The target is a class III bacteriocin of the helveticin J family from Lactobacillus, or possibly one domain of it.

Target sequence: MNSVQGYDLDNQGDIYISSQKSPDLEKKYYHKEILKIPYYSRDINTSSQWPRVNLSHPQIIDIHNLHSEVEGIQIIGENHCYLTVAYHGWSGEKPKTTLNMIYEIEWD

Starting binder, 63 residues: KKKLLRLRVLYVVVDVDDDDDEDEEEEIRENVQEFFEKLGTKIRIKTGKIKPVSPDSSDFIVD

Predicted structure:
């Protein structure tokens, strides 16, 4: 089960969750996604059908040599959000300086 | 099912840590510059902040 980092609702009551799994420290990889729980499909028995937006591919939000973590999410329309991602050194490594990026993300 | 994802960077905030030396700060700047070059976004650094100058959207096909 992914760790919930943030959540928000749209005007139709759909729930959006920014979440991630524990990192793979060998590959310096971190599963990251936005999960959508539709208002009329909240039964946990249908959870395998809930739409997901996979952000894990390194070309999307990853920065070389930095650990990326999804954080807060603010919905501004259906499938349309601001997402905060924090970047810092991997565990036990520098840099200690943190970058915070605010993305605008939209998907279909 | 594949999705078309559109993404752009609106804002960057740097929280500097004094435990990092000048070489670490330079590496961060280089990696951030490389990231924005991949996105096709030019950036400007003012008073400790990095801000996209002409933020264009990037499109991705995602799961």
């Amino acid at each position: 089960m992914n760790s919930v980092q943030g959540y928000d609702l749209d005007n139709q009551g759909d729930i959006y969750i920014s979440s991630q799994k524990s990192p793979d420290l060998e590959k310096k990889y971190y599963h990251k996604e936005i999960l959508k729980i539709p208002y009329y499909s909240r039964d946990i028995n249908t959870s395998s059908q809930w739409p997901r937006v996979n952000l894990s591919h390194p070309q999307i939000i990853d920065i070389h040599n930095l650990h990326s973590e999804v954080e807060g999410i603010q919905i501004i329309g259906e499938n349309h959000c601001y997402l905060t991602v924090a970047y810092h050194g991997w565990s036990g490594e520098k840099p200690k300086t943190t970058l915070n990026m605010i993305y605008e993300i939209e998907w279909d | 099912k594949k999705k078309l994802l559109r993404l752009r960077v609106l804002y960057v905030v740097v929280d500097v840590d004094d435990d990092d030396d000048e070489d670490e700060e330079e590496e961060i700047r280089e990696n951030v510059q490389e990231f924005f070059e991949k996105l096709g976004t030019k950036i400007r650094i003012k008073t400790g902040k990095i801000k996209p100058v002409s933020p264009d959207s990037s499109d991705f096909i995602v799961d």

The site centres on the target's last strand, around Thr98 to Trp107, flanked by loops at Pro58 to Leu66 and Lys94 to Thr97. The binder's first strand pairs with that strand, and its helix reaches both loops. All structures and changes in binding here are computed, not measured. Each candidate is compared with the baseline, the best design so far.

## Candidate 1

The binder's strand takes p.Val13Glu and p.Asp15Glu, where the old residues pair through their backbones with target Asn100 and Thr98, respectively. Following these swaps, the target is predicted to be bound better than by the starting design.

Both pairings persist, Glu15 adds a hydrogen bond to Asn100, and binder Arg8 settles against target Glu104. Glutamate's extra reach may help at position 15, though neither swap is tested alone. Both enter the baseline.

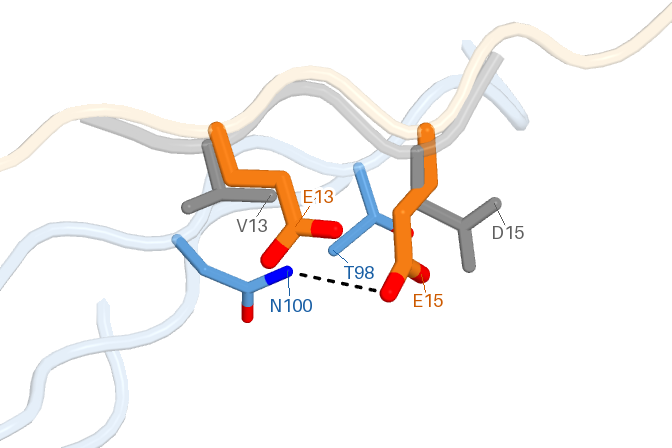
Swaps p.Val13Glu and p.Asp15Glu near target Thr98 and Asn100, with old side chains gray, new ones orange and target residues blue. Here and below, any dashes link polar atoms that lie close in one sampled model; the text counts only contacts that most of the models share.

## Candidate 2

The swaps are p.Leu5Tyr and p.Val9Trp, at strand positions resting on target Ile105 and Tyr103, respectively. Predicted binding with this pair worsens sharply.

No reliable bound arrangement emerges, so new contacts cannot be read. Large rings may crowd a face suited to smaller aliphatic side chains.

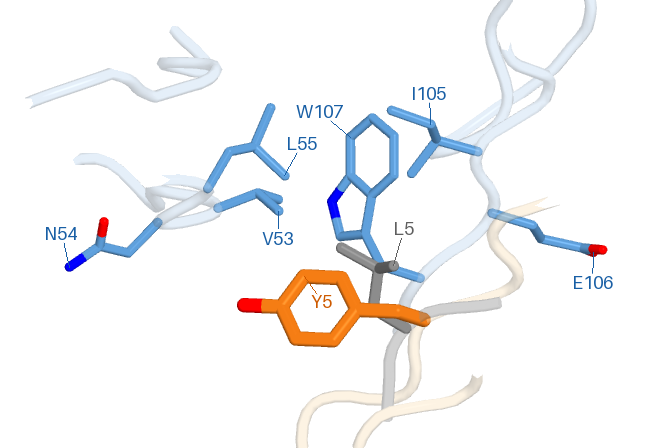
Swap p.Leu5Tyr beside target Val53, Leu55, Ile105 and Trp107.

## Candidate 3

In the strand, p.Leu4Val alters a residue whose backbone bonds to target Asp108, and p.Tyr11Leu one that pairs with and leans on Ile102. When these are applied, contact with the target should weaken.

Both positions keep their contacts, but binder Arg8 eases off Glu104 and binder Asp63 loses its backbone bond to target Asn54. Nothing local explains the decline.

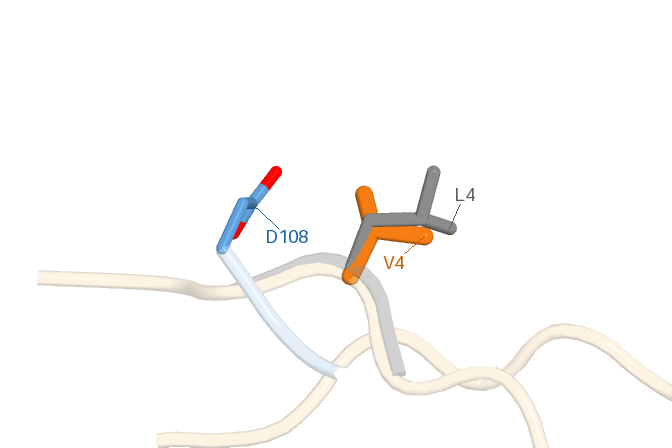
Swap p.Leu4Val next to target Asp108.

## Candidate 4

Here p.Val14Leu replaces a strand residue grazing target Thr97 to Leu99, and p.Lys38Arg a helix residue bonded to the backbone of Gln59. If these are made, the binder is expected to bind better.

Leu14 sits against Thr97 and Leu99, and binder Val32 also meets Leu99. Arg38 lies along Gln59 and bonds to the backbones of both Gln59 and Asp62. Leucine plausibly fills a gap, while arginine's broad head can span separate acceptors. Both swaps are carried forward.

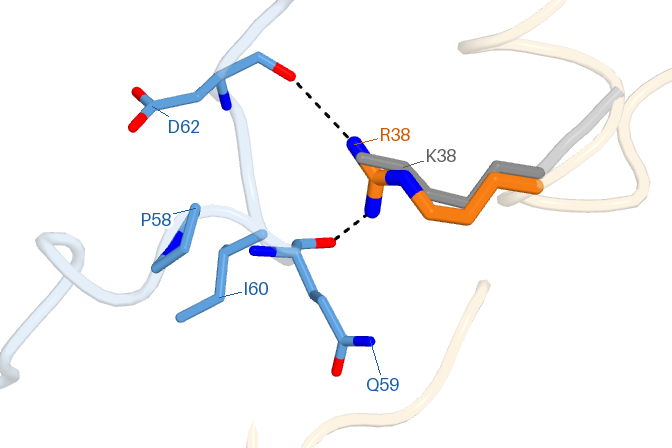
Swap p.Lys38Arg by target Pro58, Gln59, Ile60 and Asp62.

## Candidate 5

The helix takes p.Val32Ile and p.Gln33Arg. Val32 touches target Leu99, while Gln33 has no lasting partner on the target. Following these swaps, the target is predicted to be bound about as well as by the baseline.

Ile32 still touches Leu99, Arg33 finds no partner, and binder Glu15 adds a hydrogen bond to Thr98. The extra methyl group seems to offer little. The baseline stands.

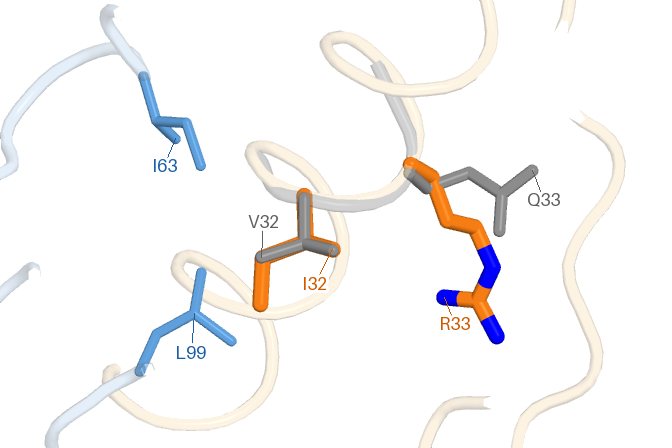
Swaps p.Val32Ile and p.Gln33Arg, with target Ile63 and Leu99.

## Candidate 6

Further along the helix, p.Arg38Tyr replaces the link to target Gln59 and Asp62, and p.Leu39Asn a residue that brushes Ile60. Modelled binding with these swaps worsens greatly.

Tyr38 rests on Gln59 without arginine's hydrogen bonds, and Asn39 loses touch with the target, although binder Leu7 now reaches Ile60. The missing bonds are a likely cost, and a polar residue at 39 may also unsettle the binder's fold.

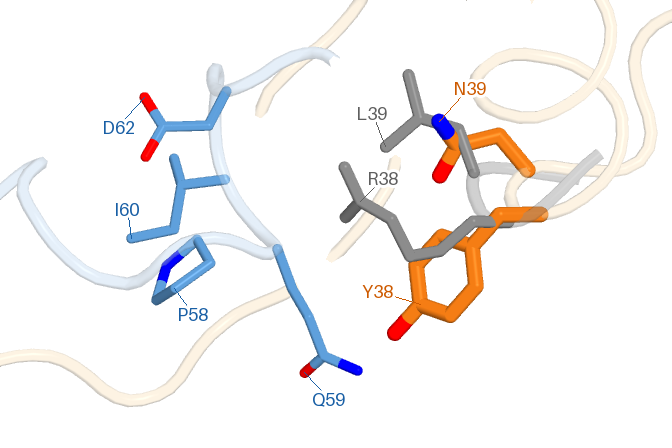
Swaps p.Arg38Tyr and p.Leu39Asn near target Pro58, Gln59, Ile60 and Asp62.

## Candidate 7

This candidate pairs p.Gln33Arg in the helix with p.Ser54Glu in a loop; neither old residue steadily touches the target. When they are applied, contact with the target should strengthen.

The new residues also stay clear of the target, so contacts do not explain the gain. An effect on the binder's own fold or charge is possible. Both join the baseline.

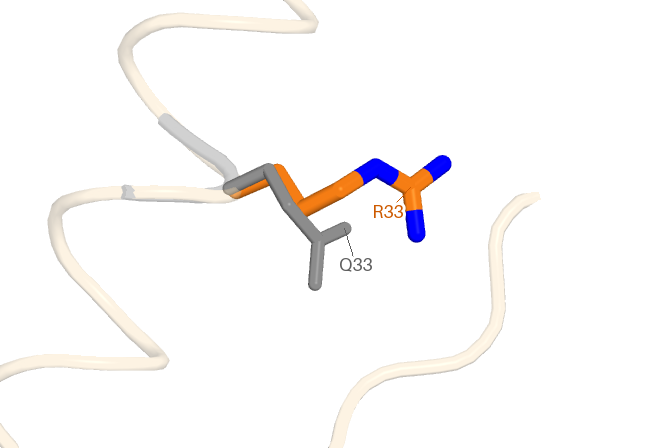
Swap p.Gln33Arg, with no target residue near enough to draw.

## Candidate 8

The helix swaps are p.Glu25Val, at a residue skimming target Thr97, and p.Val32Ile, against Leu99. If these are made, the binder is predicted to bind about equally well.

Both positions keep those contacts. Binder Leu14 presses closer to Thr97, while Glu15 loses its bond to Asn100 and Glu24 eases off target Lys94. These shifts may offset each other, and the baseline is unchanged.

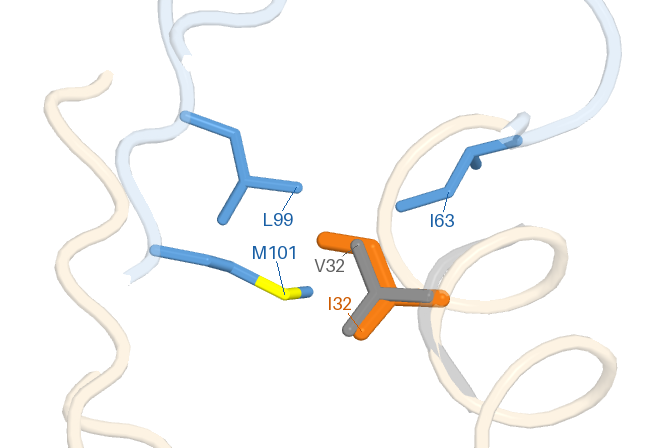
Swap p.Val32Ile among target Ile63, Leu99 and Met101.

## Candidate 9

The strand takes p.Arg6Tyr and p.Glu13Thr. Arg6 has backbone pairing and a salt bridge with target Glu106, and Glu13 pairs with Asn100. Following these swaps, the target is expected to be bound far worse than by the baseline.

Both backbone pairings survive, but Tyr6 merely lies against Glu106. Binder Lys3, Arg8 and Asp63 also lose contacts with Arg52, Glu104 and Asn54, respectively. Losing the charge pair may loosen this end of the interface, though Thr13 could contribute.

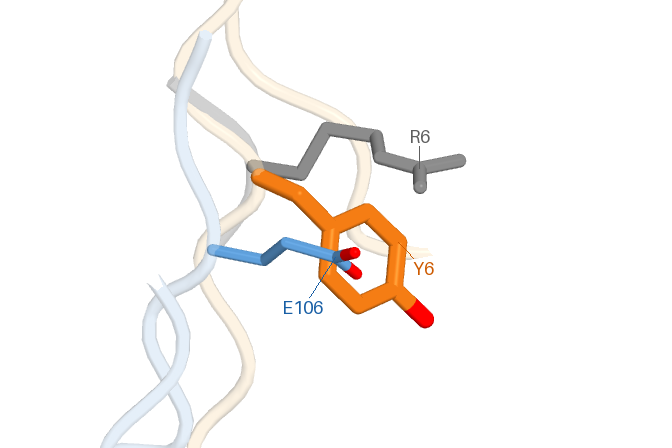
Swap p.Arg6Tyr opposite target Glu106.

## Candidate 10

Here p.Tyr11Gly removes the ring over target Ile102, and p.Val16Leu changes a loop residue in faint contact with Thr97. Computed binding with this pair worsens.

Gly11 keeps only the backbone pairing, and Leu16 remains marginal. Binder Leu10 now touches Ile102, while Val9 leaves Met101. Glycine probably costs both hydrophobic cover and strand stiffness.

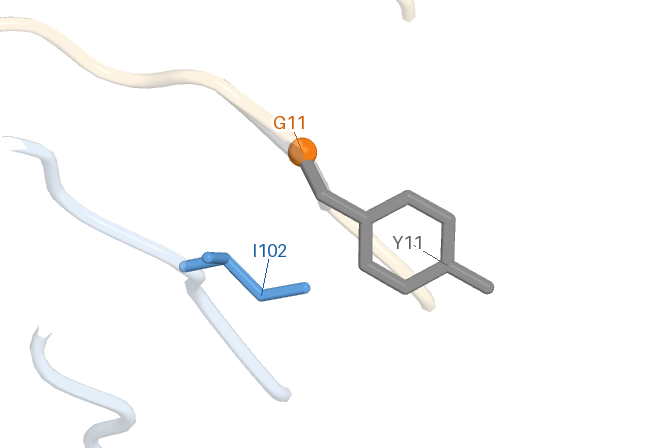
Swap p.Tyr11Gly across from target Ile102.

## Candidate 11

The swaps are p.Asp20Val in a loop and p.Asn31His in the helix. Asp20 nestles against target Pro95 and Lys96 and hydrogen-bonds to Lys96 and Thr97; Asn31 touches His64 and bonds to its backbone. When these are applied, contact with the target should weaken.

Val20 only touches Lys96, and His31 only touches His64. Binder Asp17 shifts its backbone bond from Thr97 to Lys96. The target's loops seem to prefer small, well-placed polar partners.

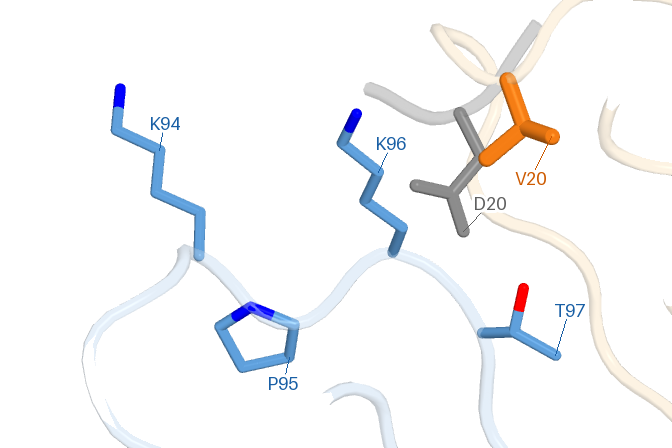
Swap p.Asp20Val at the target loop of Lys94, Pro95, Lys96 and Thr97.

## Candidate 12

Now p.Tyr11Phe alters the strand residue on target Ile102, and p.Glu25Asp shortens the helix residue skimming Thr97. If these are made, the binder is predicted to bind much worse.

Phe11 keeps tyrosine's contacts, while Asp25 falls out of reach. Binder Asp17 and Asp19 lose backbone bonds to Thr97 and Lys94. Aspartate, a poor helix former, may disturb the adjoining loop, or the missing hydroxyl may matter. Neither swap's own contacts explain so large a drop.

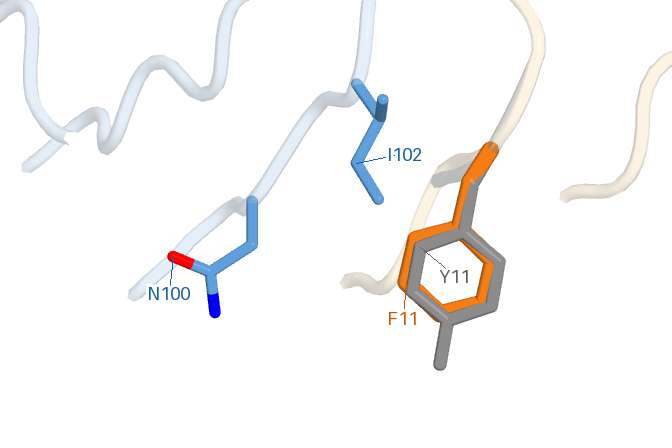
Swap p.Tyr11Phe beside target Asn100 and Ile102.

## Candidate 13

This candidate combines p.Leu14Tyr, in the strand against target Leu99, with p.Leu39Ala, in the helix at the fringe of Ile60. Following these swaps, the target is predicted to be bound far worse than by the baseline.

Tyr14 touches Thr97 and Leu99, but binder Val32 leaves Leu99, Glu15 loses its bond to Asn100, and Ala39 has no target partner. Despite some new contacts along the strand, the ring may crowd the helix, or alanine may leave a hollow in the binder.

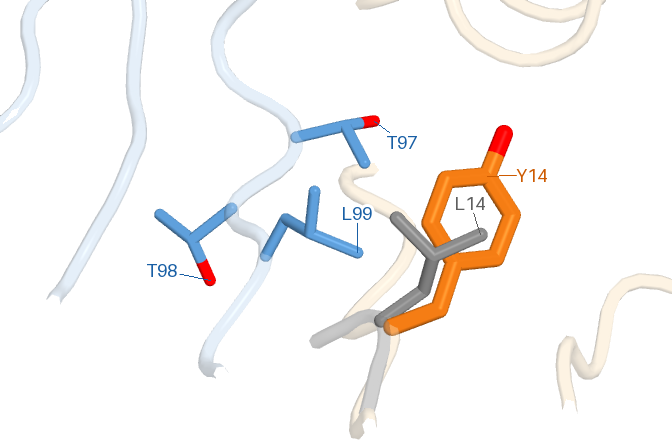
Swap p.Leu14Tyr by target Thr97, Thr98 and Leu99.

## Candidate 14

The swaps are p.Leu7Tyr and p.Phe60Ile. Leu7 rests on target Tyr103 and Ile105, and Phe60, in the binder's fourth strand, covers target Gln59 and Ile60. Predicted binding with these swaps worsens.

Tyr7 keeps leucine's partners and adds contact and a hydrogen bond with target Ile60. However, the new isoleucine misses Gln59, and binder Asp63 unpairs from Asn54. Those losses may outweigh the added bond.

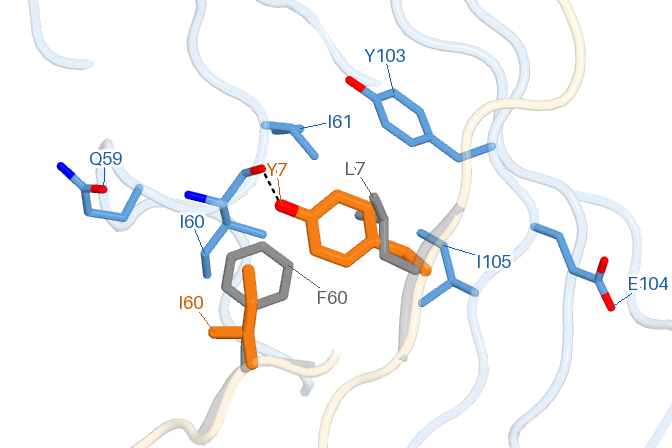
Swaps p.Leu7Tyr and p.Phe60Ile near target Gln59, Ile60, Tyr103 and Ile105.

## Candidate 15

Here p.Glu13Pro changes the strand residue paired with target Asn100, and p.Asn31Asp the helix residue bonded to the His64 backbone. When these are applied, contact with the target should weaken severely.

Both new residues touch their partners without hydrogen bonding, and binder Glu15 loses its bonds to Thr98 and Asn100. Proline has no backbone NH, which probably unzips this end of the strand. Aspartate also lacks asparagine's donor group.

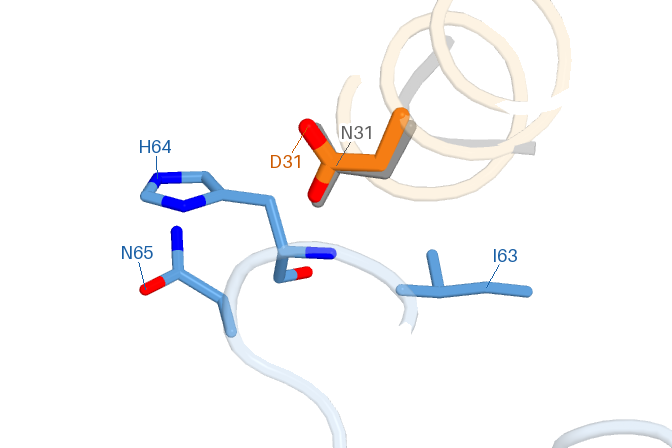
Swap p.Asn31Asp by target Ile63, His64 and Asn65.

## Candidate 16

The swaps are p.Leu14Asn, on target Leu99, and p.Phe35Ala, where the helix sets a ring among Ile61, Ile63, Met101 and Tyr103. If these are made, the binder is expected to bind far worse.

Asn14 still meets Leu99, but Ala35 only grazes Asp62 and Ile63, and binder Val9 leaves Met101. Emptying this hydrophobic pocket is a likely cause, perhaps compounded by a polar amide against Leu99.

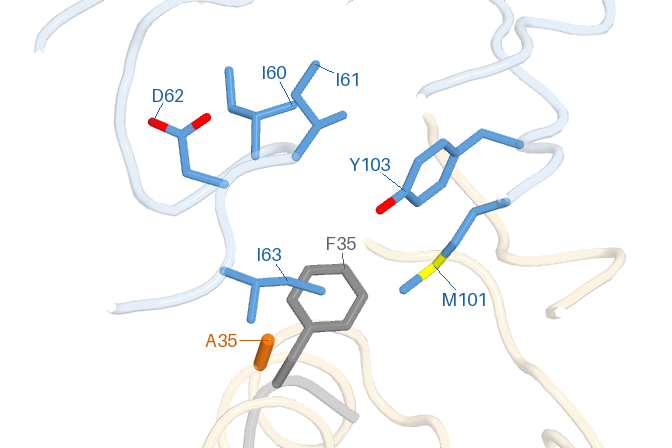
Swap p.Phe35Ala amid target Ile61, Ile63, Met101 and Tyr103.

## Candidate 17

Here p.Ile28Val trims a helix residue on target Pro95 and Thr97, and p.Asp63Leu changes the binder's terminal residue, backbone-paired with Asn54. Following these swaps, the target is predicted to be bound much worse than by the baseline.

Val28 reaches only Pro95, and Leu63 trades Asn54 for contact with target Ile60. Binder Lys3, Leu4 and Leu7 also lose contacts. The greasy terminus may pull this corner out of place, while valine leaves Thr97 less covered.

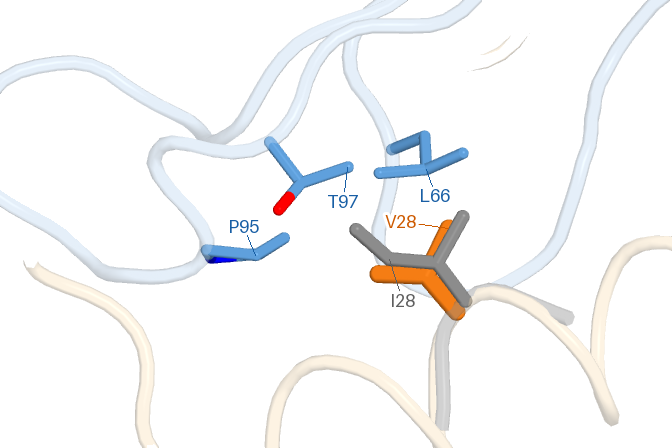
Swap p.Ile28Val near target Leu66, Pro95 and Thr97.

## What the predictions favor

The best design is candidate 7, carrying p.Val13Glu, p.Val14Leu, p.Asp15Glu, p.Gln33Arg, p.Lys38Arg and p.Ser54Glu. Its modelled interface is confident, and it is predicted to bind far better than the start.

Final sequence: KKKLLRLRVLYVELEVDDDDDEDEEEEIRENVREFFERLGTKIRIKTGKIKPVEPDSSDFIVD

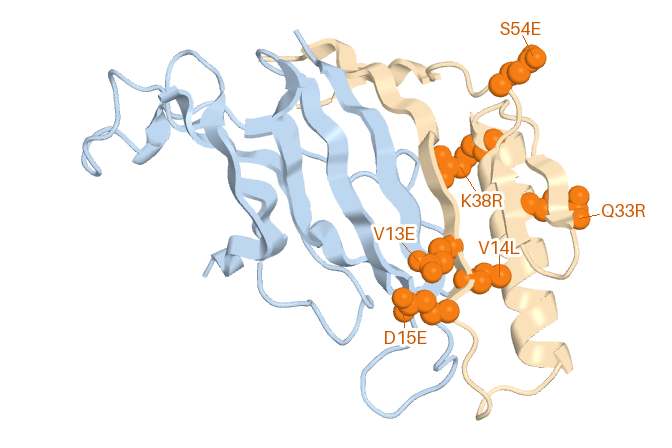
The final complex, target pale blue and binder pale orange, with side chains that differ from the start as orange spheres.

Because the swaps come in pairs, single-position preferences are inferences. The predictions favor an unbroken binder strand from position 4 to 15, paired with target Asp108 back to Thr98. Along it they favor aliphatic residues at 5, 7, 9 and 14 against Ile105, Tyr103, Met101 and Leu99, and tyrosine at 11 over Ile102. Arginines at 6 and 8 suit Glu106 and Glu104, and glutamate at 15 reaches Asn100.

From the helix, they favor Phe35 in the hydrophobic pocket, Ile28 on Pro95 and Thr97, Asn31 at His64, Arg38 at the Gln59 and Asp62 backbones, and leucine at 39. Position 32 accepts valine or isoleucine. Binder Asp20, Phe60 and Asp63 secure the edges, and Arg33 with Glu54 appears helpful away from the interface.

They disfavor proline or glycine in the pairing strand, bulky rings at its aliphatic positions, smaller side chains at the hydrophobic anchors, and swaps that give up a salt bridge or a hydrogen bond to the target's loops.